Engineer: The residue that stands out at this site is a tyrosine, sitting in a loop beside strands that carry acidic side chains. What are the two chains?

Analyst: The target is a lipoprotein from Alphaproteobacteria, possibly just one domain of it. The binder is an 82-residue helical minibinder.

Target sequence: MLGLAVALGCLATARAAEQELDKGKDGDIMFVTPSGNIGCHFIPKGGTSTYQPMTGGPELQCDRVEPAYVAVFLDHKGKAVKTENPGEQGCCSLEQKLEYGDSWSEDPFTCLSAKIGLTCTSSDGHGFFISKSKITVH

Starting binder sequence: QSAFSPDFYEFLNTPEYQLFLRMHPRFRRFMSALHFEAVDRMAENGLSATEETYERVRQEVMEENKDELRELMRKIGLEKFI

This is the structural model for those sequences.
């Protein structure tokens, strides 16, 4: 069963999979990568009822738990900012997953989830890459 | 037995808390989920949509989730509020 079903599926046209993610009641979007090591929060312009970004939004903030906790911020304009925080944060059973191989977009941000890491960019060309081995911002 | 000091509930209403949330994305996401549980509970029970009612229901939701919330708080330096 397994080998034959996979072979038939491989004849489909290759497409970049764009994943739709559920919005919260305030229009924000939360997701994690499949391992749970990287999580993200999209904040729409104007913020949410519980969080008001200093720039007014939209804002994308992602974090990495292992090997050390690091947060990366990306506003609609400007270079991503990396910030190191101590400690490990648990939880997030409630968060949807951006599956490996899939992309997600919510203007002005686009993220691509891959086993090697998460890549996110803003429409102005700035962005970041997060993996267990390195984090780069541009 | 209250799991959280009154100072913590006061902190949640400050601009400093907003800056703190910027620095702690996983905690922010967890607190957002508790917020919407409180709002949903108010709607389901026909409670008035006042700030006083919200603060009371939010405290109830936080107490129901105290074990996970306290663990998160310890990891990010908020143990003084426990």
């Amino acid at each position: 069963m397994l080998g034959l079903a996979v072979a038939l599926g491989c004849l489909a046209t290759a497409r970049a999979a764009e994943q739709e993610l559920d919005k919260g009641k305030d229009g924000d979007i939360m997701f994690v990568t499949p391992s749970g090591n990287i999580g993200c929060h999209f904040i729409p312009k104007g913020g949410t009822s519980t969080y008001q970004p200093m720039t007014g939004g939209p804002e994308l903030q992602c974090d990495r738990v292992e090997p050390a906790y690091v947060a990366v911020f990306l506003d609609h304009k400007g270079k991503a900012v990396k910030t190191e925080n101590p400690g490990e944060q648990g939880c997030c059973s409630l968060e949807q997953k951006l599956e490996y191989g899939d992309s997600w977009s919510e203007d002005p941000f686009t993220c691509l989830s891959a086993k090697i890491g998460l890549t996110c960019t803003s429409s102005d060309g700035h962005g970041f890459f997060i993996s267990k081995s390195k984090i780069t911002v541009h | 037995q209250s799991a959280f000091s009154p100072d913590f509930y006061e902190f949640l209403n400050t601009p400093e808390y907003q800056l703190f949330l910027r620095m702690h994305p996983r905690f922010r996401r967890f607190m957002s989920a508790l917020h919407f549980e409180a709002v949903d509970r108010m709607a389901e029970n026909g409670l008035s949509a006042t700030e006083e009612t919200y603060e009371r229901v939010r405290q109830e939701v936080m107490e129901e989730n105290k074990d996970e919330l306290r663990e998160l708080m310890r990891k990010i330096g908020l143990e003084k509020f426990i």

The tyrosine is target Y51. In the starting model, binder L21, R22 and R28 pack on it, while binder R22, R26, R28 and R29 pair with target E59, D63 or E95. At the edge of the site, binder F36 and D40 lie by target K25. The structures are models, and each verdict on binding is likewise computed, from how a structure predictor judged the interface; nothing here is measured.

Engineer: Take R22->V/H24->N first. Binder R22 is on helix 2, and H24 is in the loop after it.

Analyst: The pair is computed to be unfavorable. Binder R22 packs on target Y51 and F73 and pairs with E59, while binder H24 hydrogen-bonds to target Q89. The variant's interface is not modelled with confidence, so its new contacts can't be read. Valine cannot replace arginine's charge, a likely part of the loss, but the two substitutions can't be separated.

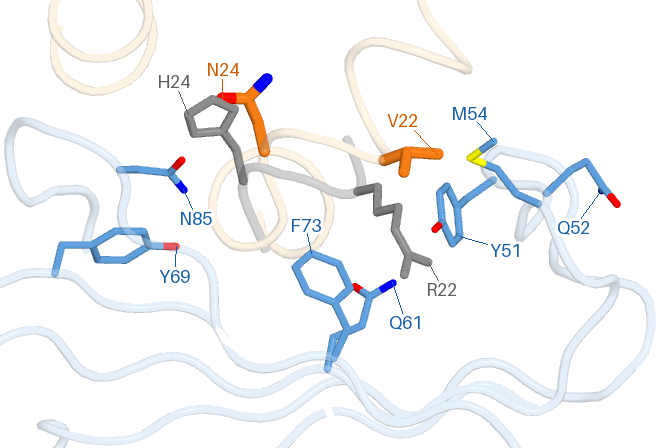
Binder R22->V/H24->N near target Y51, M54 and F73, with the old side chains gray, the new ones orange and the target blue. Only one of the repeated predictions is pictured each time, with dashes for its possible hydrogen bonds; the discussion ignores those that don't recur across predictions.

Engineer: Next is Q18->I/E68->D, on helices 2 and 4.

Analyst: This variant is predicted to impair binding. Binder Q18 hydrogen-bonds through its side chain to the backbone of target T50 and Q52; binder E68 only grazes target C91 and C92. The new arrangement is too uncertain to interpret. Isoleucine has no polar group to keep those hydrogen bonds, which may explain some of the effect, though E68->D could contribute.

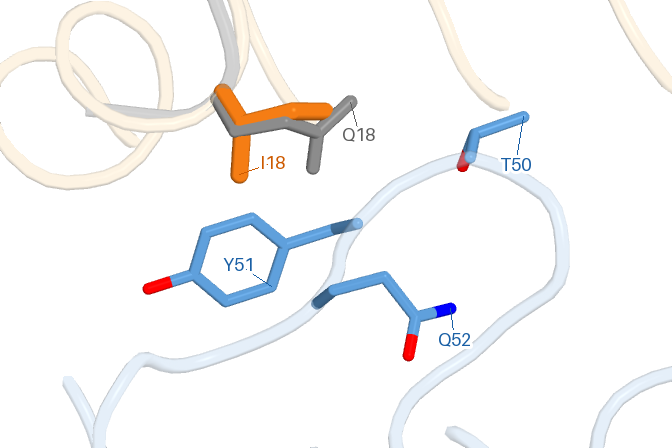
Binder Q18->I, laid onto the earlier design's pose, beside target T50, Y51 and Q52.

Engineer: What about R22->Q alone?

Analyst: It is computed to be unfavorable. Glutamine stays polar but gives up the positive charge that faces target E59, and that is the probable reason. The model does not settle on a trustworthy interface, so what glutamine touches instead is unknown.

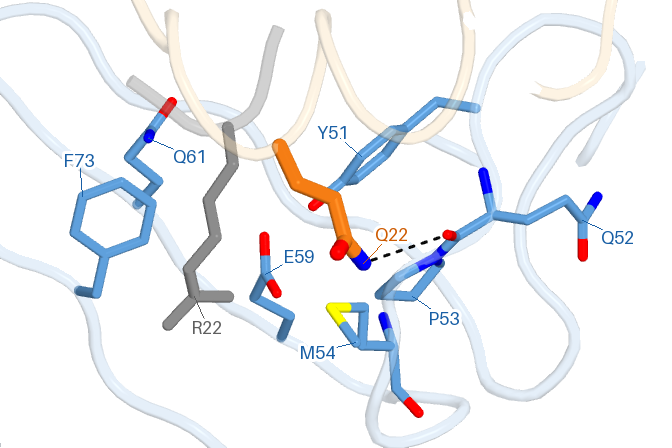
Binder R22->Q near target Y51, M54 and E59.

Engineer: Now R26->H/R29->L, both on helix 3.

Analyst: Binding is predicted to be impaired. In the current lead, binder R26 pairs with target D63 and packs on V65, Q89 and C92. Binder R29 pairs with target D63 and E95 and packs on M30, G39 and H41. No reliable replacement contacts emerge. Weakening the positive charge opposite these acids is a reasonable explanation, but the variant doesn't show which position matters more.

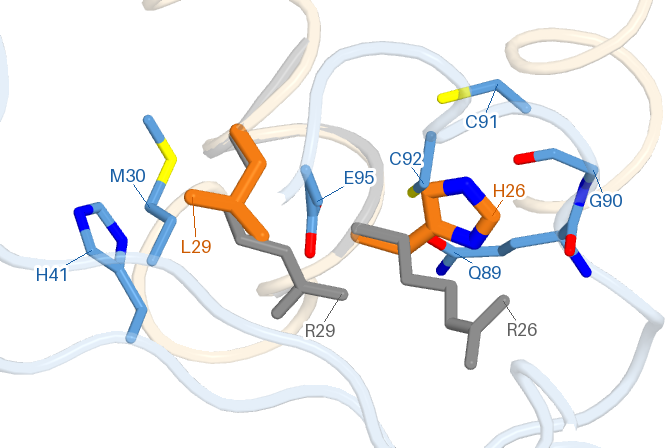
Binder R26->H/R29->L, laid onto the earlier design's pose, near target M30, H41 and Q89.

Engineer: And R28->S/K75->L? Binder R28 is on helix 3, K75 on helix 4.

Analyst: The variant is computed to be unfavorable. Binder R28 reaches target H41, Y51 and Q61 with hydrogen bonds and pairs with E59; binder K75 packs on target Q89. Serine is far smaller than arginine and probably leaves much of that surface uncovered. The modelled interface is again uncertain, and K75->L may share the blame.

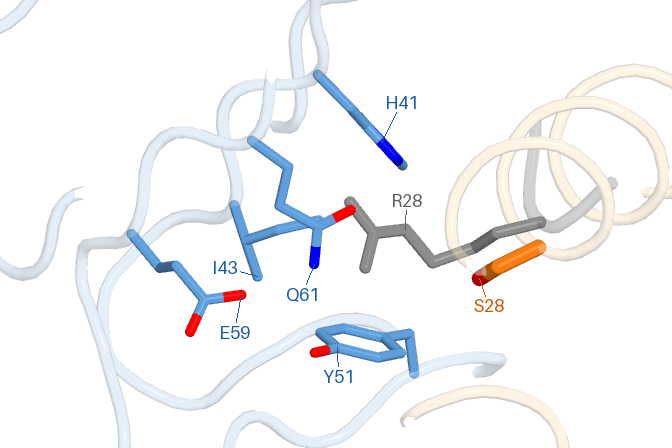
Binder R28->S near target H41, Y51, E59 and Q61.

Engineer: Then H35->T, further along helix 3.

Analyst: That substitution is predicted to impair binding. Binder H35 hydrogen-bonds to target S49 and packs on T50. Threonine is polar too, but smaller, so it may not span the same distance. Its own contacts can't be assigned with any confidence.

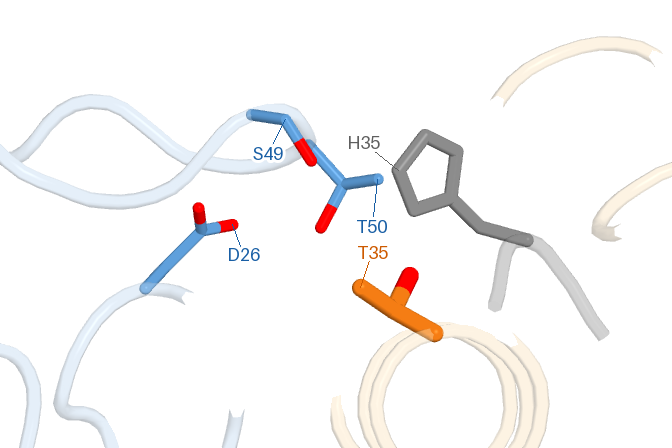
Binder H35->T beside target D26, S49 and T50.

Engineer: One turn on is F36->D. Binder F36 packs on target K25 and D26.

Analyst: F36->D is computed to be strongly favorable and becomes the current lead. Binder D36 packs on target G24 and K25 and hydrogen-bonds to K25's backbone. Nearby, binder H35 gains a hydrogen bond to target D26, and binder D40 packs on K25. An acid suits the positive charge of K25 better than a phenylalanine does, which likely outweighs the cost of sitting close to acidic target D28.

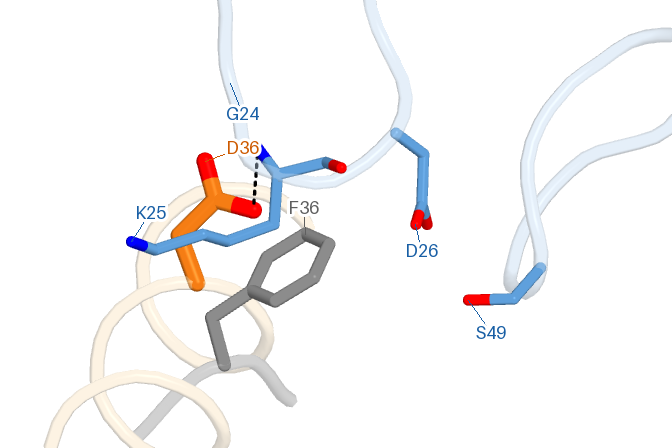
Binder F36->D near target G24, K25 and D26.

Engineer: With D36 in place, what does R28->Y do?

Analyst: Its predicted effect is about neutral, so the current lead stays. Arginine's hydrogen bonds to target H41 and Y51 and its pairing with E59 disappear. Tyrosine instead packs on target H41, I43 and Y51 and hydrogen-bonds to T48, while binder R22 picks up the pairing with E59. Aromatic packing seems to make up for the lost charge.

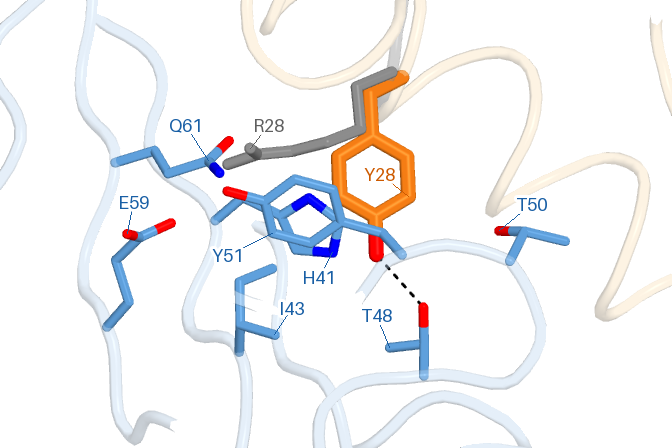
Binder R28->Y near target H41, T48, Y51 and E59.

Engineer: Consider M23->Q/D36->F, which puts phenylalanine back at 36 and also changes the end of helix 2.

Analyst: The combination is computed to be strongly unfavorable. Binder D36 loses its polar link to target K25, consistent with the gain seen when aspartate went in. Binder M23 meets target N85 through its backbone, so the role of its side chain is less clear. The variant's interface isn't resolved well enough to divide the penalty.

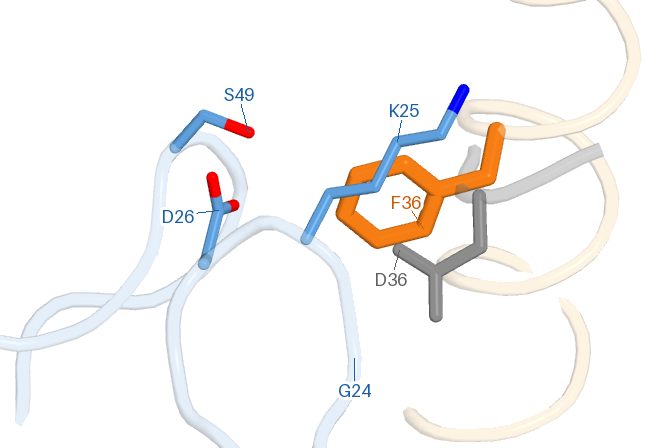
Binder D36->F near target G24, K25 and D26.

Engineer: Back on helix 2, how does Q18->E fare?

Analyst: Q18->E is predicted to impair binding. Binder E18 keeps the hydrogen bond to the backbone of target Q52 and packs on that residue, but the one to T50's backbone is gone. Contacts from binder H24, R26 and I76 to target E88 vanish as well. Glutamate is close to glutamine in size, so the added negative charge is the likelier problem.

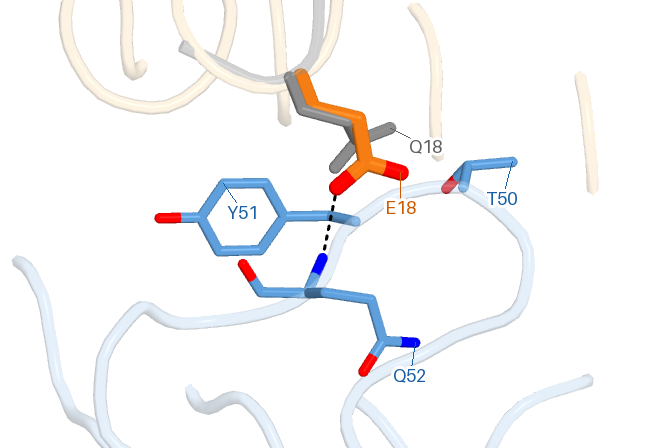
Binder Q18->E beside target T50, Y51 and Q52.

Engineer: R26->K keeps a positive charge on helix 3. What is the verdict?

Analyst: It is computed to be unfavorable. Binder R26 pairs with target D63 and packs on V65 and Y69. Binder K26 loses D63 and V65, and lies instead against target Y69, Q89 and G90, with a hydrogen bond to G90's backbone. Charge alone therefore appears insufficient here; arginine's larger head group may be what holds D63.

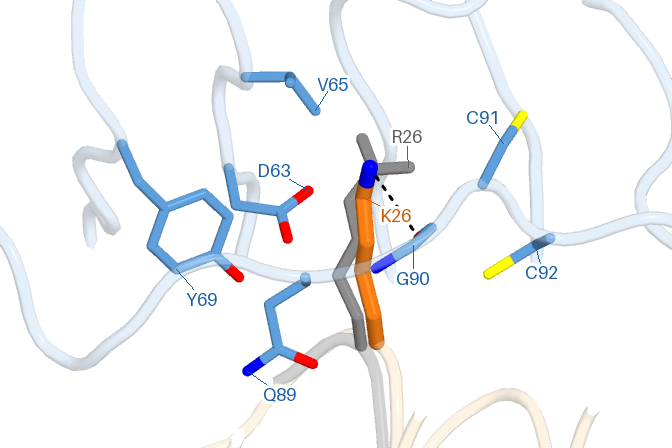
Binder R26->K near target D63, Y69, Q89 and G90.

Engineer: Next is R29->F. Binder R29 packs on target M30, G39 and H41 and pairs with D63.

Analyst: Binding is predicted to be strongly impaired. Phenylalanine still packs on target M30 and adds L94, but it has no charge to offer D63, the most probable reason for the drop. Binder R26 also loses its packing on target V65 and Y69.

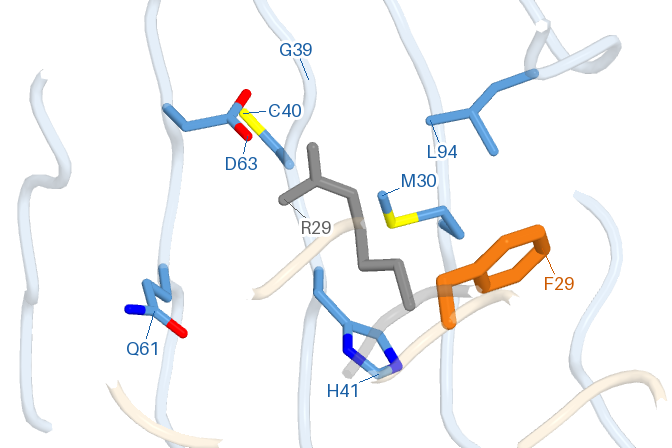
Binder R29->F near target M30, H41, D63 and L94.

Engineer: Now L19->Q/M23->A, both on helix 2.

Analyst: The pair is computed to be favorable, and the current lead now carries Q19 and A23 along with D36. The contacts don't explain why. Position 19 has no lasting contact with the target before or after. At 23, the binder's backbone keeps its hydrogen bond to target N85, and binder H24 even loses one to E88. Neither substitution can be credited separately.

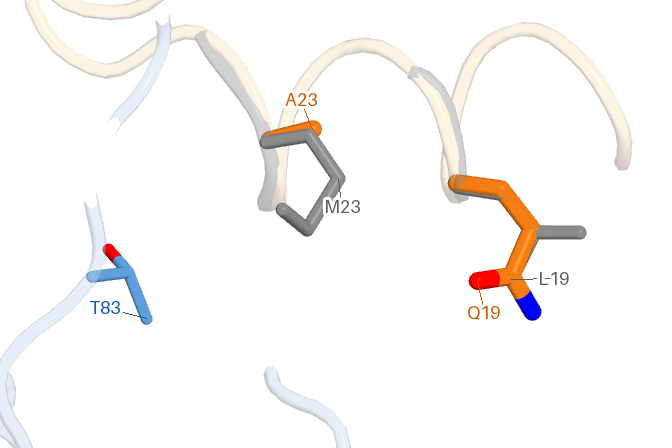
Binder L19->Q/M23->A, with target T83 drawn.

Engineer: From that lead, S32->H. Binder S32 is on helix 3, hydrogen-bonded to target D28 and packed on M30.

Analyst: S32->H is predicted to strongly impair binding, although histidine touches more of the target. It keeps the hydrogen bond to target D28, adds one to T50, and packs on D28, H41 and T48. In exchange, binder R26 no longer packs on target D63, H35 loses its hydrogen bond to D26, and D36 moves off G24. The larger side chain probably disturbs its neighbors.

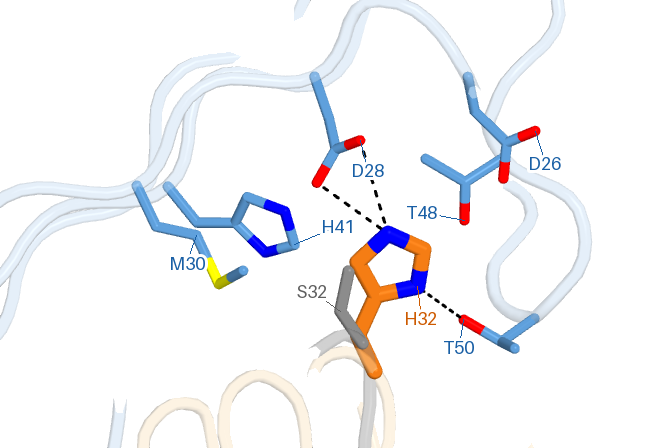
Binder S32->H near target D28, M30, H41 and T50.

Engineer: And S32->H/A33->K?

Analyst: This variant is computed to be strongly unfavorable. Binder H32 again bonds to target D28 and T50, and K33 packs on M30, which A33 only brushes. Yet binder R28 loses packing on target H41, R29 on G39, and H35 its hydrogen bond to D26. The bulk at 32 remains a plausible cause, while the share due to lysine is unknown.

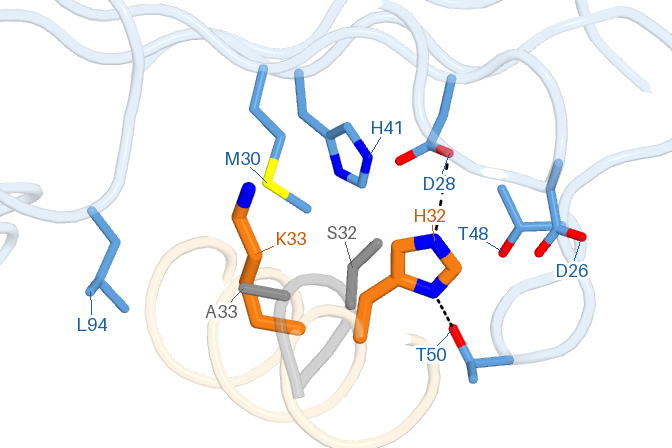
Binder S32->H/A33->K near target D28, M30, T48 and T50.

Engineer: What does R28->Y do in the current lead?

Analyst: Little change in binding is predicted, so R28 stays. Arginine's hydrogen bonds to target H41, Y51 and Q61 give way to packing on those residues and on I43, plus a hydrogen bond to T48. Binder Q18 loses the backbone of target T50 but packs on Y51. Two large side chains with different chemistry seem to serve this spot equally well.

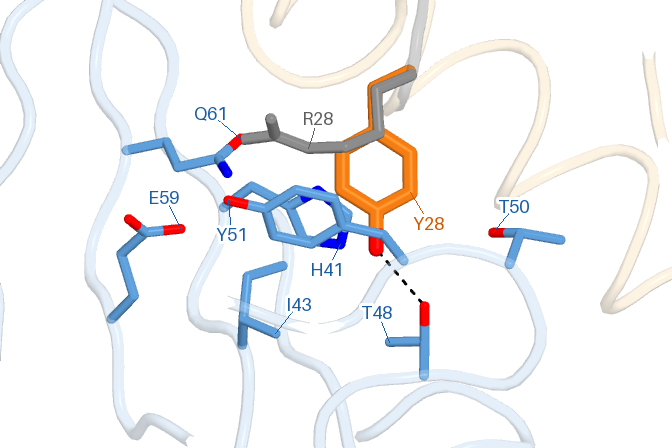
Binder R28->Y near target H41, I43, T48 and Y51.

Engineer: P15->E/S32->H pairs a helix 2 position with one on helix 3.

Analyst: It is predicted to impair binding severely. Position 15 has no settled contact with the target in either form. Binder H32 gains target T50, H41 and T48, but the hydrogen bond from binder H35 to target D26 is lost, as is the one from D36 to K25's backbone. Crowding by histidine would account for this, though P15->E can't be excluded.

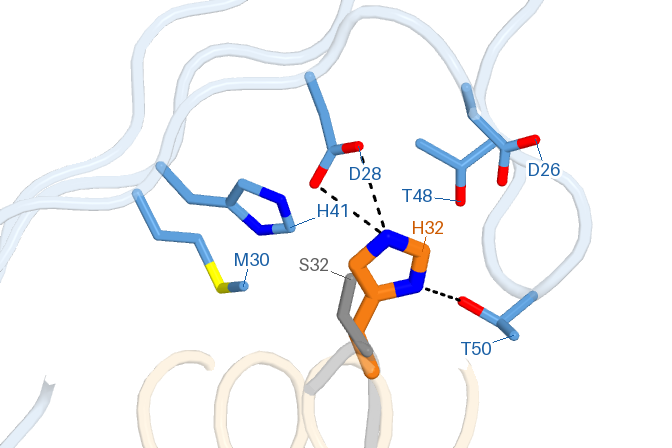
Binder S32->H near target D26, D28, H41 and T50.

Engineer: Last on my list is R29->V/D36->E, both on helix 3.

Analyst: The variant is computed to be strongly unfavorable. Binder V29 makes only slight contact with target H41 and C91 and leaves D63 unpaired. Binder E36 keeps the negative charge but has no stable contact with the target, so K25 loses that partner. Both losses probably matter, and their shares can't be told apart.

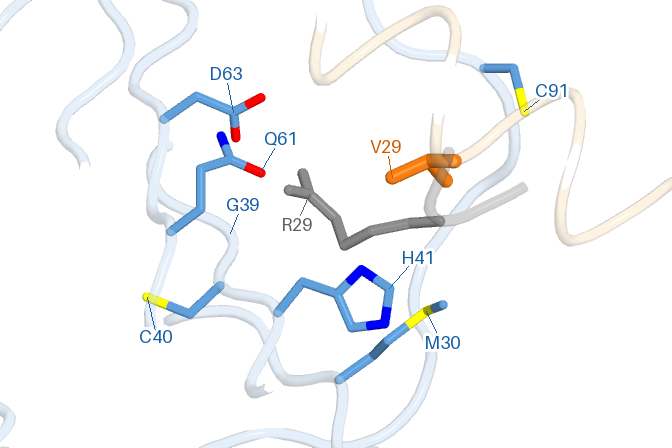
Binder R29->V near target M30, H41, D63 and C91.

Engineer: So which design comes out on top?

Analyst: The lead carrying F36->D and L19->Q/M23->A, which is predicted to be far better than the start.

Best binder sequence: QSAFSPDFYEFLNTPEYQQFLRAHPRFRRFMSALHDEAVDRMAENGLSATEETYERVRQEVMEENKDELRELMRKIGLEKFI

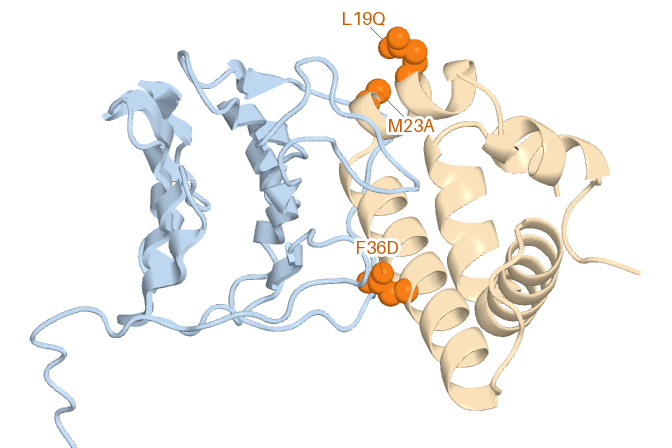
The whole complex, with the target pale blue, the binder pale orange, and the side chains that differ from the start as orange spheres.

Engineer: What does this target want from a binder?

Analyst: The predictions favor positive charge facing the acidic strands. At binder 29, arginine pairs with target D63, and every uncharged replacement is computed to be worse, though only phenylalanine was tried alone. Binder 26 also favors arginine, with lysine falling short. Binder 22 favors arginine over glutamine, beside target Y51.

Position 28 looks more tolerant. Arginine and tyrosine are predicted to do about equally well against target H41 and Y51, so size seems to matter more than charge; small serine did worse, but alongside K75->L.

By the target's loops, the predictions favor a neutral, polar glutamine at 18 for the backbone of T50 and Q52, and histidine at 35 for S49 and D26. Position 36 favors a short acid facing target K25. Phenylalanine there is the clearest thing to avoid, while the case against glutamate is clouded by R29->V.

Position 32 is best kept small: histidine is predicted to do badly in every variant that has it, despite its extra contacts. New contacts are worth little if they cost the neighbors theirs. Q19 and A23 are worth keeping as a pair, with the reason still open.